Changing an antibody Fv against macrophage migration inhibitory factor

The target is macrophage migration inhibitory factor from Spirochaetales: MPFISVTIGQKLNSAEKEKLKAELGRLITIIPGKTEPDLIVHIQDSGAVYMGGTETPSVYIDLRVYTKTKEDAKKTFTKKLFDFITAEYGIKPDRQYLTISEYENWGYDGEFH

The starting Fv, with VH and VL each numbered sequentially: VH: QVQLQHSGGGLEQPGGSLRISCAASGFTISYGFMSWVRQAPGKGLQWVSTINVLTGTTHYADSVRGRFTVSRDTSKNMVYLQMNSLRVEDTALYYCVKIYVLDDFWGQGTLVTVSS VL: DIQMTQSPATLSVSPGETVTLSCRASQSIGLLVAWYRHKAGQAPMILVSGARTLASGAPARFSGSGYGTEFTLTITSLQSEDFAVYYCLQDFEYPYTFGQGTKVEVK

Predicted complex (target, then binder):
């Protein structure tokens, strides 16, 4: 069970949001046992985003996964996603941050797990 | 209309050098990934190299690493492949491509022939 | 390097048939596979991205399936322009690699 929240310091139109959502669905499969049917995506593009005190475009990605995952998978996911963001939005690598949180417990399908 | 137009192909001797070029029109290459893909006669497609236009980071197939250099000039909306120490097996139709993710645009290709 | 192995090497079929092409990765790569059609004298055309997503501009008769190491491309109701060579490509890690291709030819 994964959750990805993307906070991006620029406005995205409908097509751009669909492309980001599609890429996140593709990339989450790098992490064993994670697939798009179980993925929740949140895209926040309407707030003010400051990094280093400036509004120069930046991105923060919050990946949350149910149970521990392989470090190599997390590294590959992170690299592919940062590369996508540079390619699609022109946001420089030094303005992109990502955190990955692994949870022992997750509520899904009406139950605590 | 998005287009990728090639130039610079031709005939060269083994050990020689050649630069091929790719001009983007209908979009500005200020960022993104640009790639070279080739097809030797009677062979399948082979990825050759990729450049991250924003950062300048490059990647190469093992068969060309150290001999080929991919570069860009964003002011001219151009991507280049400098091919040094050419070998007969570099003979191919070379495509410039925007392969990354959902935007996949191919040029028409330019022929590079390496023979004595 | 990740090897992509396609089968069959050649497929002889009639127009209007449904065909399935296969691609195997030498390691698990999730959904990081694309499918291409390459007609003689033309640039390759992307058909499927992310193993399963029909590419923009690709005909609806194409569909992809698979996950991990095994991937398929299905063409329903084969048209005259579909007699071509088909390639899978992995973009999981550099160097990116194509399969060797499957030629679909008229019977």

All structures and shifts in binding described here are computed predictions, and none has been checked by measurement.

Problem. In the starting design, VH Y100 (CDR-H3) grazes target E88, VL G30 (CDR-L1) grazes target T29, and VL Y94 (CDR-L3) has no stable contact. What do VH Y100E, VL G30L and VL Y94F do together?

Solution. Predicted affinity decreases sharply. The mutant has no reliable pose, so no contacts show which change is responsible.

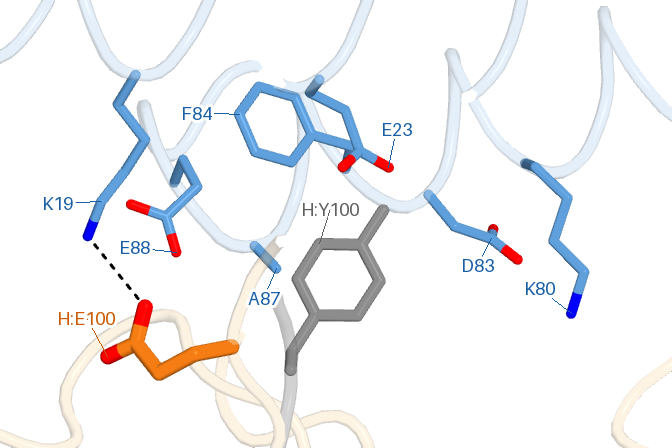
VH Y100E near target K19 and E88, with the old side chain gray, the new one orange and target residues blue. Here and below, any dashes link polar atoms that lie close in one sampled model; the discussion ignores those that don't recur across predictions.

Problem. VH L54 (CDR-H2) rests against target T86, G90 and K92. VL D91 (CDR-L3) forms salt bridges with target R26 and K80, plus a backbone hydrogen bond to K80. How does a mutant with VH L54Y and VL D91E fare?

Solution. It ranks far worse, and its placement is uncertain. Both side chains grow, so either could crowd its site.

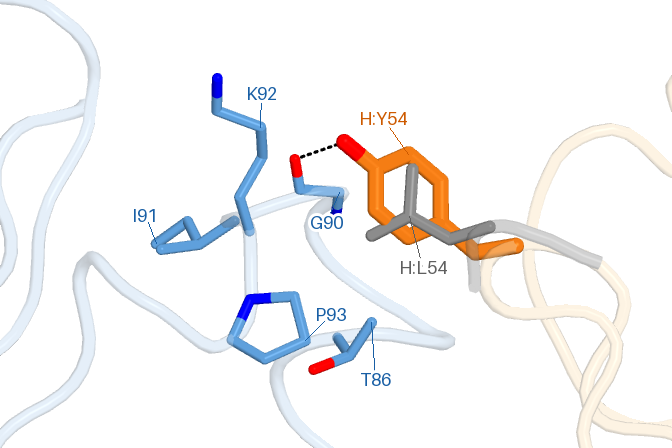
VH L54Y beside target T86, G90 and K92.

Problem. VH Y31 (CDR-H1) lies against target A87 through G90, where a helix ends. VH L102 (CDR-H3) brushes target A22, and VL Y96 (CDR-L3) hydrogen-bonds to target K80. What follows from VH Y31F, VH L102E and VL Y96R?

Solution. The set is predicted to be very harmful, and no dependable pose emerges. Arginine may be a poor neighbour for target K80, since both are positive.

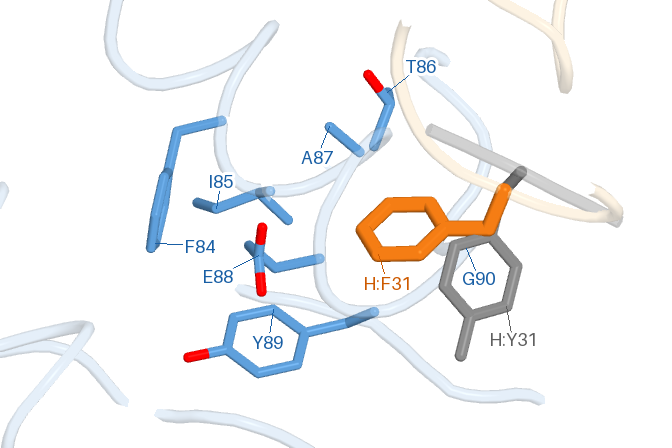
VH Y31F, overlaid on the earlier pose, with target A87 through G90.

Problem. VH Y31 covers that helix end, while VL D91 and VL Y96 both engage target K80. What about VH Y31W, VL D91S and VL Y96P?

Solution. This mutant ranks far below the starting design and cannot be placed reliably. Serine cannot form salt bridges and proline has no hydroxyl, so target K80 plausibly loses two partners.

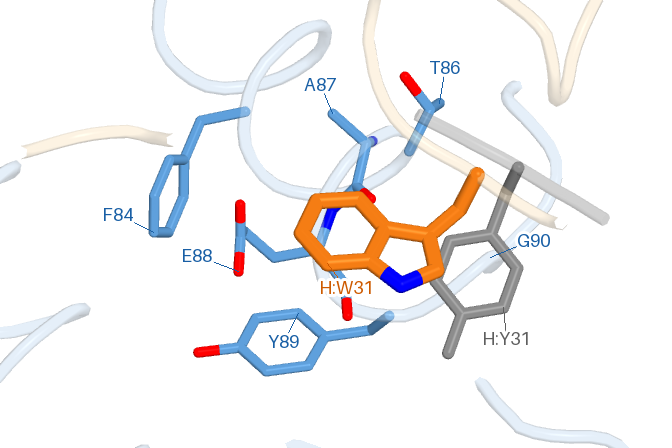
VH Y31W, overlaid on the earlier pose, with target A87 through G90.

Problem. VH L54 touches target T86, G90 and K92, and VL G50 (CDR-L2) only just reaches target R26. How do VH L54Y and VL G50R combine?

Solution. Predicted affinity decreases steeply, with no trustworthy pose. The new arginine might repel target R26, although VH L54Y, now present in two poor mutants, is also suspect.

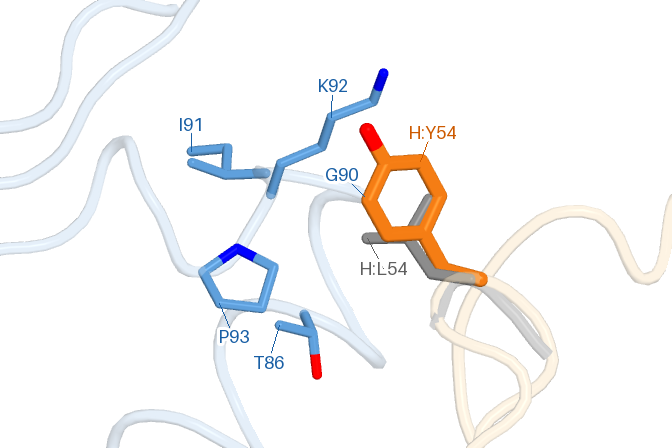
VH L54Y, overlaid on the earlier pose, with target T86, G90 and K92.

Problem. VH F33 (CDR-H1) contacts target D83 and A87, VH L54 lies over target T86, G90 and K92, and VL Y96 bonds to target K80. What is the effect of VH F33I, VH L54V and VL Y96W?

Solution. The mutant ranks worse. VH I33 keeps only target A87, VH V54 keeps only target T86, and VL W96 has no lasting contact. Target K80 gains contacts with VL L32 and VL F92 but loses its salt bridge to VL D91. Thinner packing and weaker charge pairing probably account for the decline.

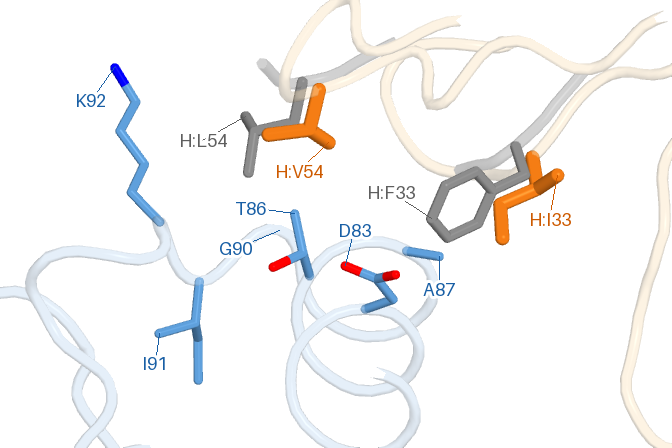
VH L54V and VH F33I with target D83, T86 and A87.

Problem. VL L32 (CDR-L1) nestles against target R26 and I30 on a helix, and VH L54 still meets target T86, G90 and K92. Where do VH L54D and VL L32Y lead?

Solution. The pair is predicted to be strongly harmful and leaves the pose unresolved. Aspartate gives up nonpolar surface, and tyrosine may be too bulky for the leucine's space.

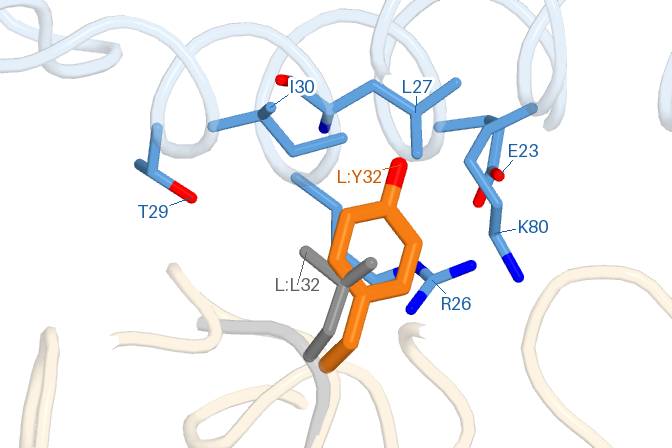
VL L32Y, overlaid on the earlier pose, with target R26, I30 and K80.

Problem. VH F33 sits on target D83 and A87, VH T55 (CDR-H2) touches target P93, and VH Y100 skims target E88. What happens with VH F33Y, VH T55I and VH Y100R?

Solution. Predicted affinity decreases greatly. Yet VH Y33 keeps its packing and adds a hydrogen bond to target D83, and VH I55 still touches target P93. VH R100 finds no steady partner. These contacts do little to explain so large a drop.

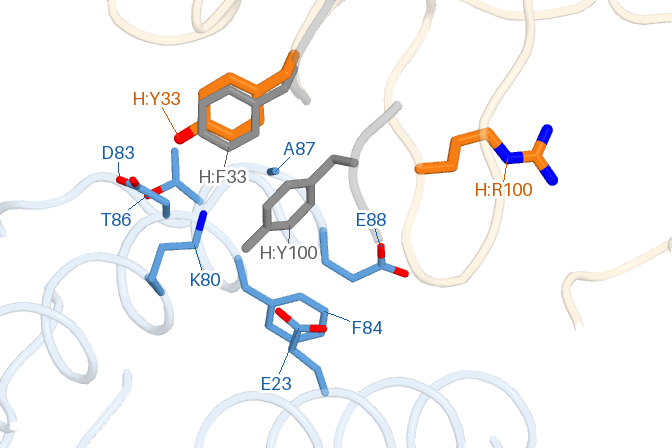
VH F33Y and VH Y100R near target D83, A87 and E88.

Problem. VH Y31 spans target A87 through G90. VL L31 (CDR-L1) leans on target T29 and hydrogen-bonds to it through the backbone. How do VH Y31K and VL L31G compare with the starting design?

Solution. The mutant ranks better, and both changes carry forward in the new running best. VH K31 forms a salt bridge with target E16 and touches target E88, while VL G31 retains the backbone bond, which needs no side chain. Nearby, VH N52 gains target A87, framework residue VL Y67 bonds to the backbone of target T29, and VH L54 leaves target T86 and G90. Lysine seems suited to the two glutamates, but either change could drive the gain.

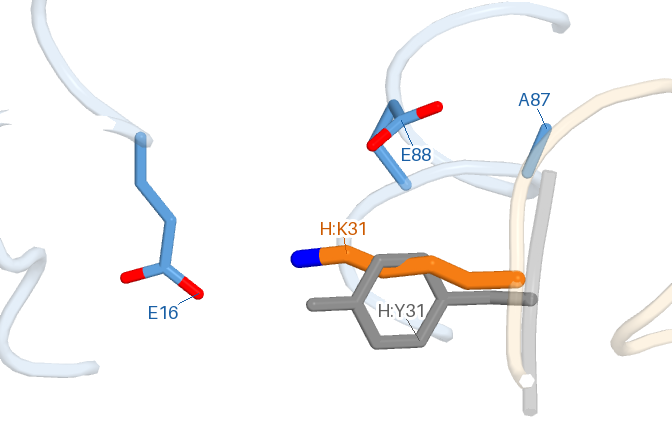
VH Y31K with target E16, A87 and E88, the old binder overlaid on the new pose.

Problem. In the running best, VH L54 rests on target A87 and E88, VH T55 grazes target T86, and VL G30 grazes target T29 and I30. What do VH L54T, VH T55E and VL G30F bring?

Solution. They are predicted to be very harmful as a group. VH T54 bonds to the backbone of target A87, VH E55 lies against target T86, and VL F30 covers target I30, D72, A73 and T76. However, VL G31 and VL Y67 lose their hydrogen bonds to target T29, and VH N52 loses target A87. Those losses may outweigh the additions.

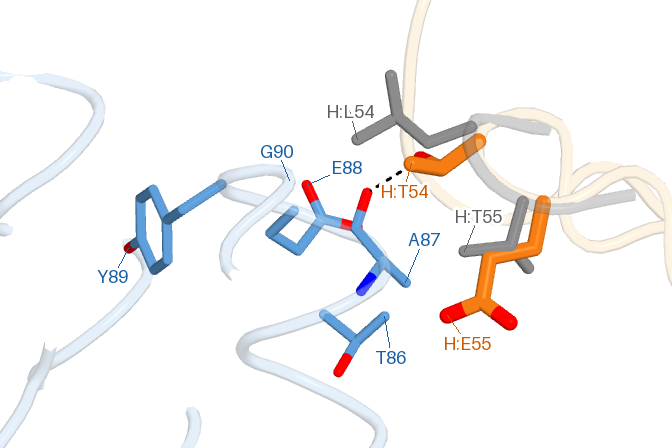
VH L54T and VH T55E beside target T86, A87 and E88.

Problem. VH G32 (CDR-H1) makes a backbone-to-backbone hydrogen bond with target A87. VL G30 brushes target T29 and I30, and VL L32 now touches target I30 and K80. How will VH G32H, VL G30A and VL L32F rank?

Solution. They rank far worse than the running best. VL A30 meets target T29 and VL F32 adds target R26 and L27, but VH H32 has no stable contact and VH K31 loses target E16 and E88. A side chain in place of the glycine may dislodge CDR-H1.

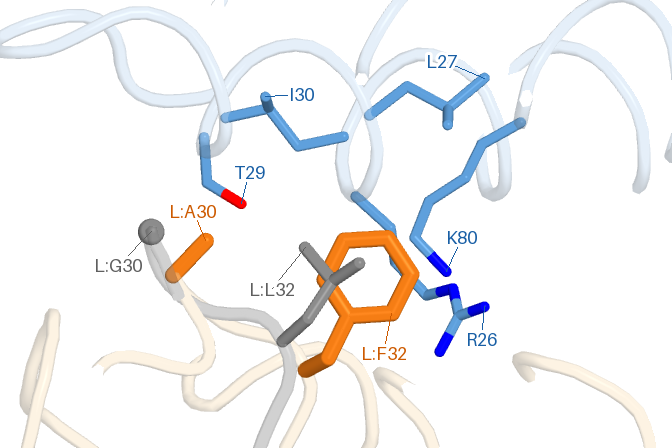
VL L32F and VL G30A with target R26, T29, I30 and K80.

Problem. VH Y100 now lies along target K19, VL L32 contacts target I30 and K80, and VL G50 skims target R26. What comes of VH Y100R, VL L32W and VL G50Y?

Solution. There is a large decrease in predicted affinity, and no credible pose. Arginine would put positive charge by target K19, and two large rings may overfill the space along the helix.

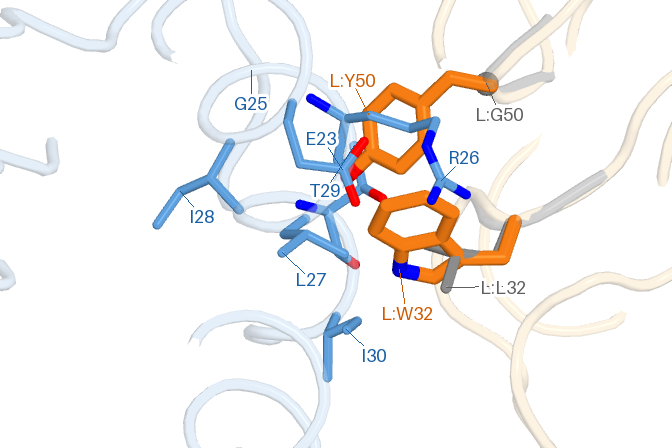
VL L32W and VL G50Y, overlaid on the earlier pose, near target R26 and I30.

Problem. VH G32 bonds to the backbone of target A87, VH L54 touches target A87 and E88, and VH T55 hardly reaches target T86. What results from VH G32R, VH L54V and VH T55D?

Solution. The mutant ranks much worse. VH R32 keeps the backbone bond and pairs with target E88, but comes close to the positive target K19. VH V54 shifts to target T86, VH D55 has no steady contact, and VH K31 loses target E16 and E88. Repulsion and the lost salt bridge likely cost more than the new pairing returns.

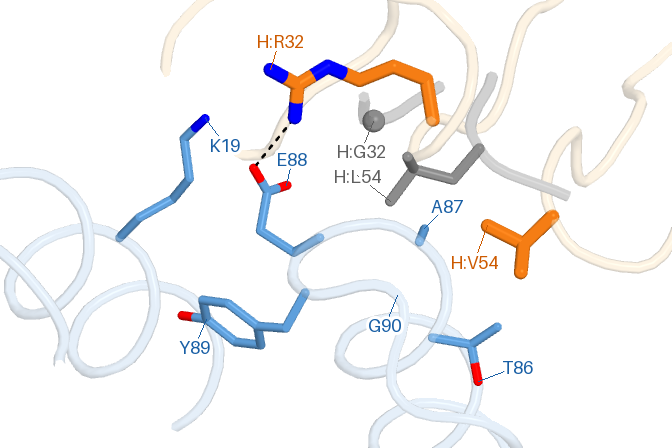
VH L54V and VH G32R with target K19, T86, A87 and E88.

Problem. VL G31 hydrogen-bonds to target T29, and VL L32 touches target I30 and K80. VL D91 pairs with target R26 and makes a backbone bond to target K80. How does the Fv respond to VL G31H, VL L32F and VL D91E?

Solution. The combination is predicted to be severely harmful, with no reliable pose. Three larger residues in one area may simply not fit.

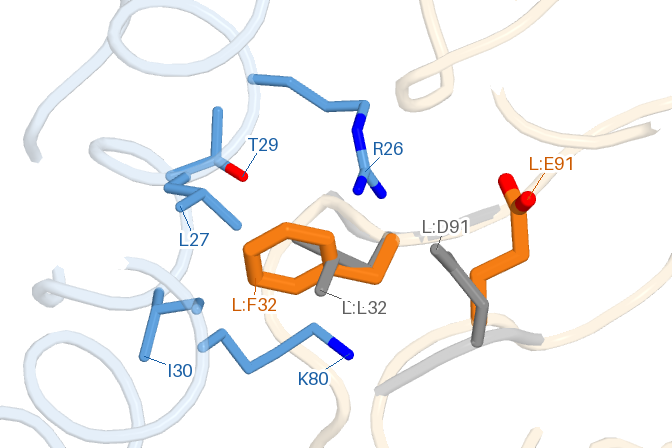
VL L32F and VL D91E, overlaid on the earlier pose, with target R26, I30 and K80.

Problem. VH K31 pairs with target E16 and touches target E88, VH Y100 lies on target K19, and VL R52 (CDR-L2) brushes target P37. What do VH K31Y, VH Y100S and VL R52S do?

Solution. They are predicted to be harmless, ranking about level, and the running best stays. VH Y31 again covers target A87 through G90, and VH F33 and VH L54 recover earlier contacts. VH S100 only grazes target K19 and E88, and VL S52 has no stable contact. The restored packing may compensate for the salt bridge.

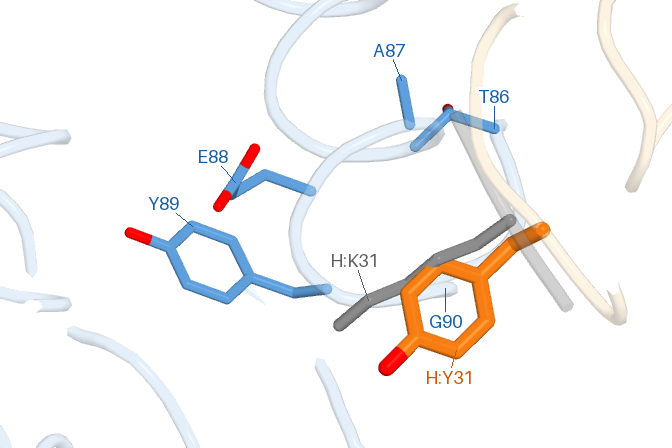
VH K31Y with target A87 through G90, the old binder overlaid on the new pose.

Problem. VH K31 engages target E16 and E88, VH Y100 contacts target K19, and VL D91 holds target R26 and K80. What about VH K31G, VH Y100N and VL D91E?

Solution. Predicted affinity decreases sharply. VH N100 hydrogen-bonds to target K19 and VL E91 keeps both of the aspartate's interactions, but VH G31 scarcely touches target A87. Glycine offers neither lysine's charge nor tyrosine's surface, a plausible cause, though VL D91E has also accompanied other large drops.

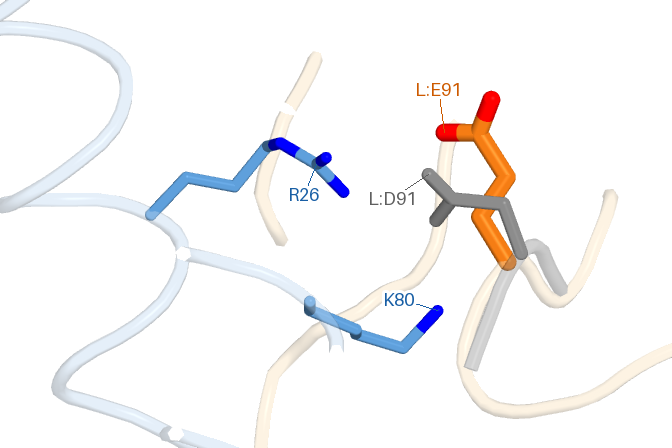
VL D91E with target R26 and K80.

Problem. VH T55 grazes target T86, VL G30 grazes target T29 and I30, and VL G31 makes a backbone bond to target T29. How does a mutant with VH T55E, VL G30F and VL G31S fare?

Solution. Predicted affinity increases, and all three changes enter the running best. VH E55 touches target T86 and forms a salt bridge with target K92 in a loop. VL F30 covers target I30, D72, A73 and T76. VL S31 hydrogen-bonds to target T29 and the backbones of target T29 and I30, while VL Y67 moves from target T29 to I30.

VH T55E and VL G30F ranked far worse alongside VH L54T, so the difference lies in keeping VH L54, adding VL S31, or both. The serine's hydroxyl may secure the helix while the ring settles beside it.

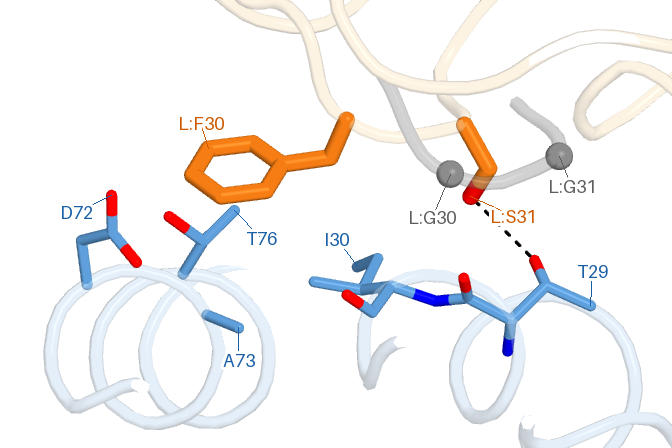
VL G30F and VL G31S with target T29, I30, D72, A73 and T76.

Problem. VH I99 (CDR-H3) has no stable target contact, VH Y100 rests on target K19, and VL R52 now touches target T35. What is the effect of VH I99H, VH Y100E and VL R52S?

Solution. The set is predicted to be helpful and joins the running best. VH E100 forms a salt bridge with target K19, while VH H99 and VL S52 make no lasting contact. The charge pair is the likeliest reason, though it is not isolated. VH Y100E also appeared in the first mutant, which ranked far worse, so background and accompanying changes evidently matter.

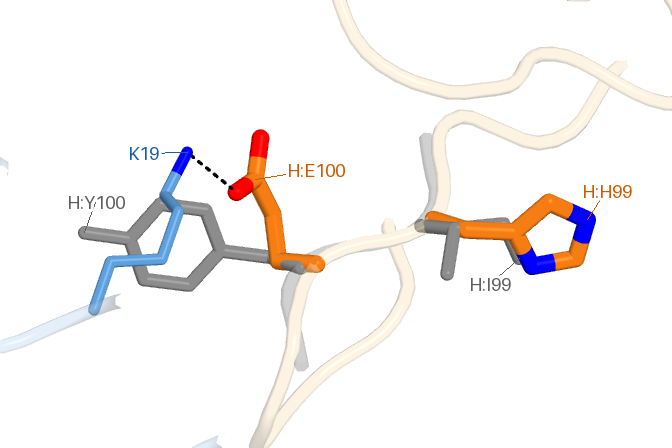
VH Y100E and VH I99H with target K19.

This last mutant is the overall best. It ranks far better than the start and has a confidently predicted interface.

Its sequences are: VH: QVQLQHSGGGLEQPGGSLRISCAASGFTISKGFMSWVRQAPGKGLQWVSTINVLEGTTHYADSVRGRFTVSRDTSKNMVYLQMNSLRVEDTALYYCVKHEVLDDFWGQGTLVTVSS VL: DIQMTQSPATLSVSPGETVTLSCRASQSIFSLVAWYRHKAGQAPMILVSGASTLASGAPARFSGSGYGTEFTLTITSLQSEDFAVYYCLQDFEYPYTFGQGTKVEVK

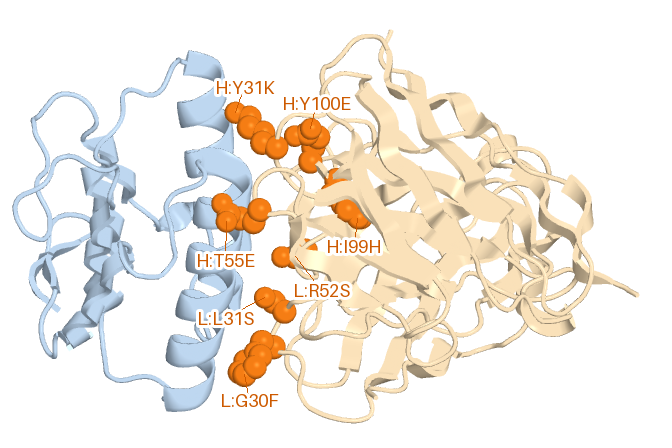
The whole final complex, with the target pale blue, the binder pale orange and side chains that differ from the start as orange spheres.

Against this target, the predictions favor opposite charges around a packed helical face. VH K31 meets target E16, while acidic VH E55, VH E100 and VL D91 meet target K92, K19 and R26. Tyrosine appears workable at VH 31 too. Nonpolar side chains supply the packing: VH F33 on target A87, VH V101 and VH L102 around target A22, VL F30 between target I30 and T76, VL L32 on target I30 and K80, and VL F92 on target T76. Hydrogen bonds come from the backbone of VH G32 at target A87 and from the hydroxyl-bearing VL S31 and VL Y67 around target T29 and I30.

The predictions also favor keeping VH G32, VH F33, VH L54, VL G50, VL D91 and VL Y96, since every mutant replacing one of them ranks worse. They argue against aromatic rings at VL 32, arginine near target K19, and glycine at VH 31. Because every mutant combines changes, each of these preferences is an inference.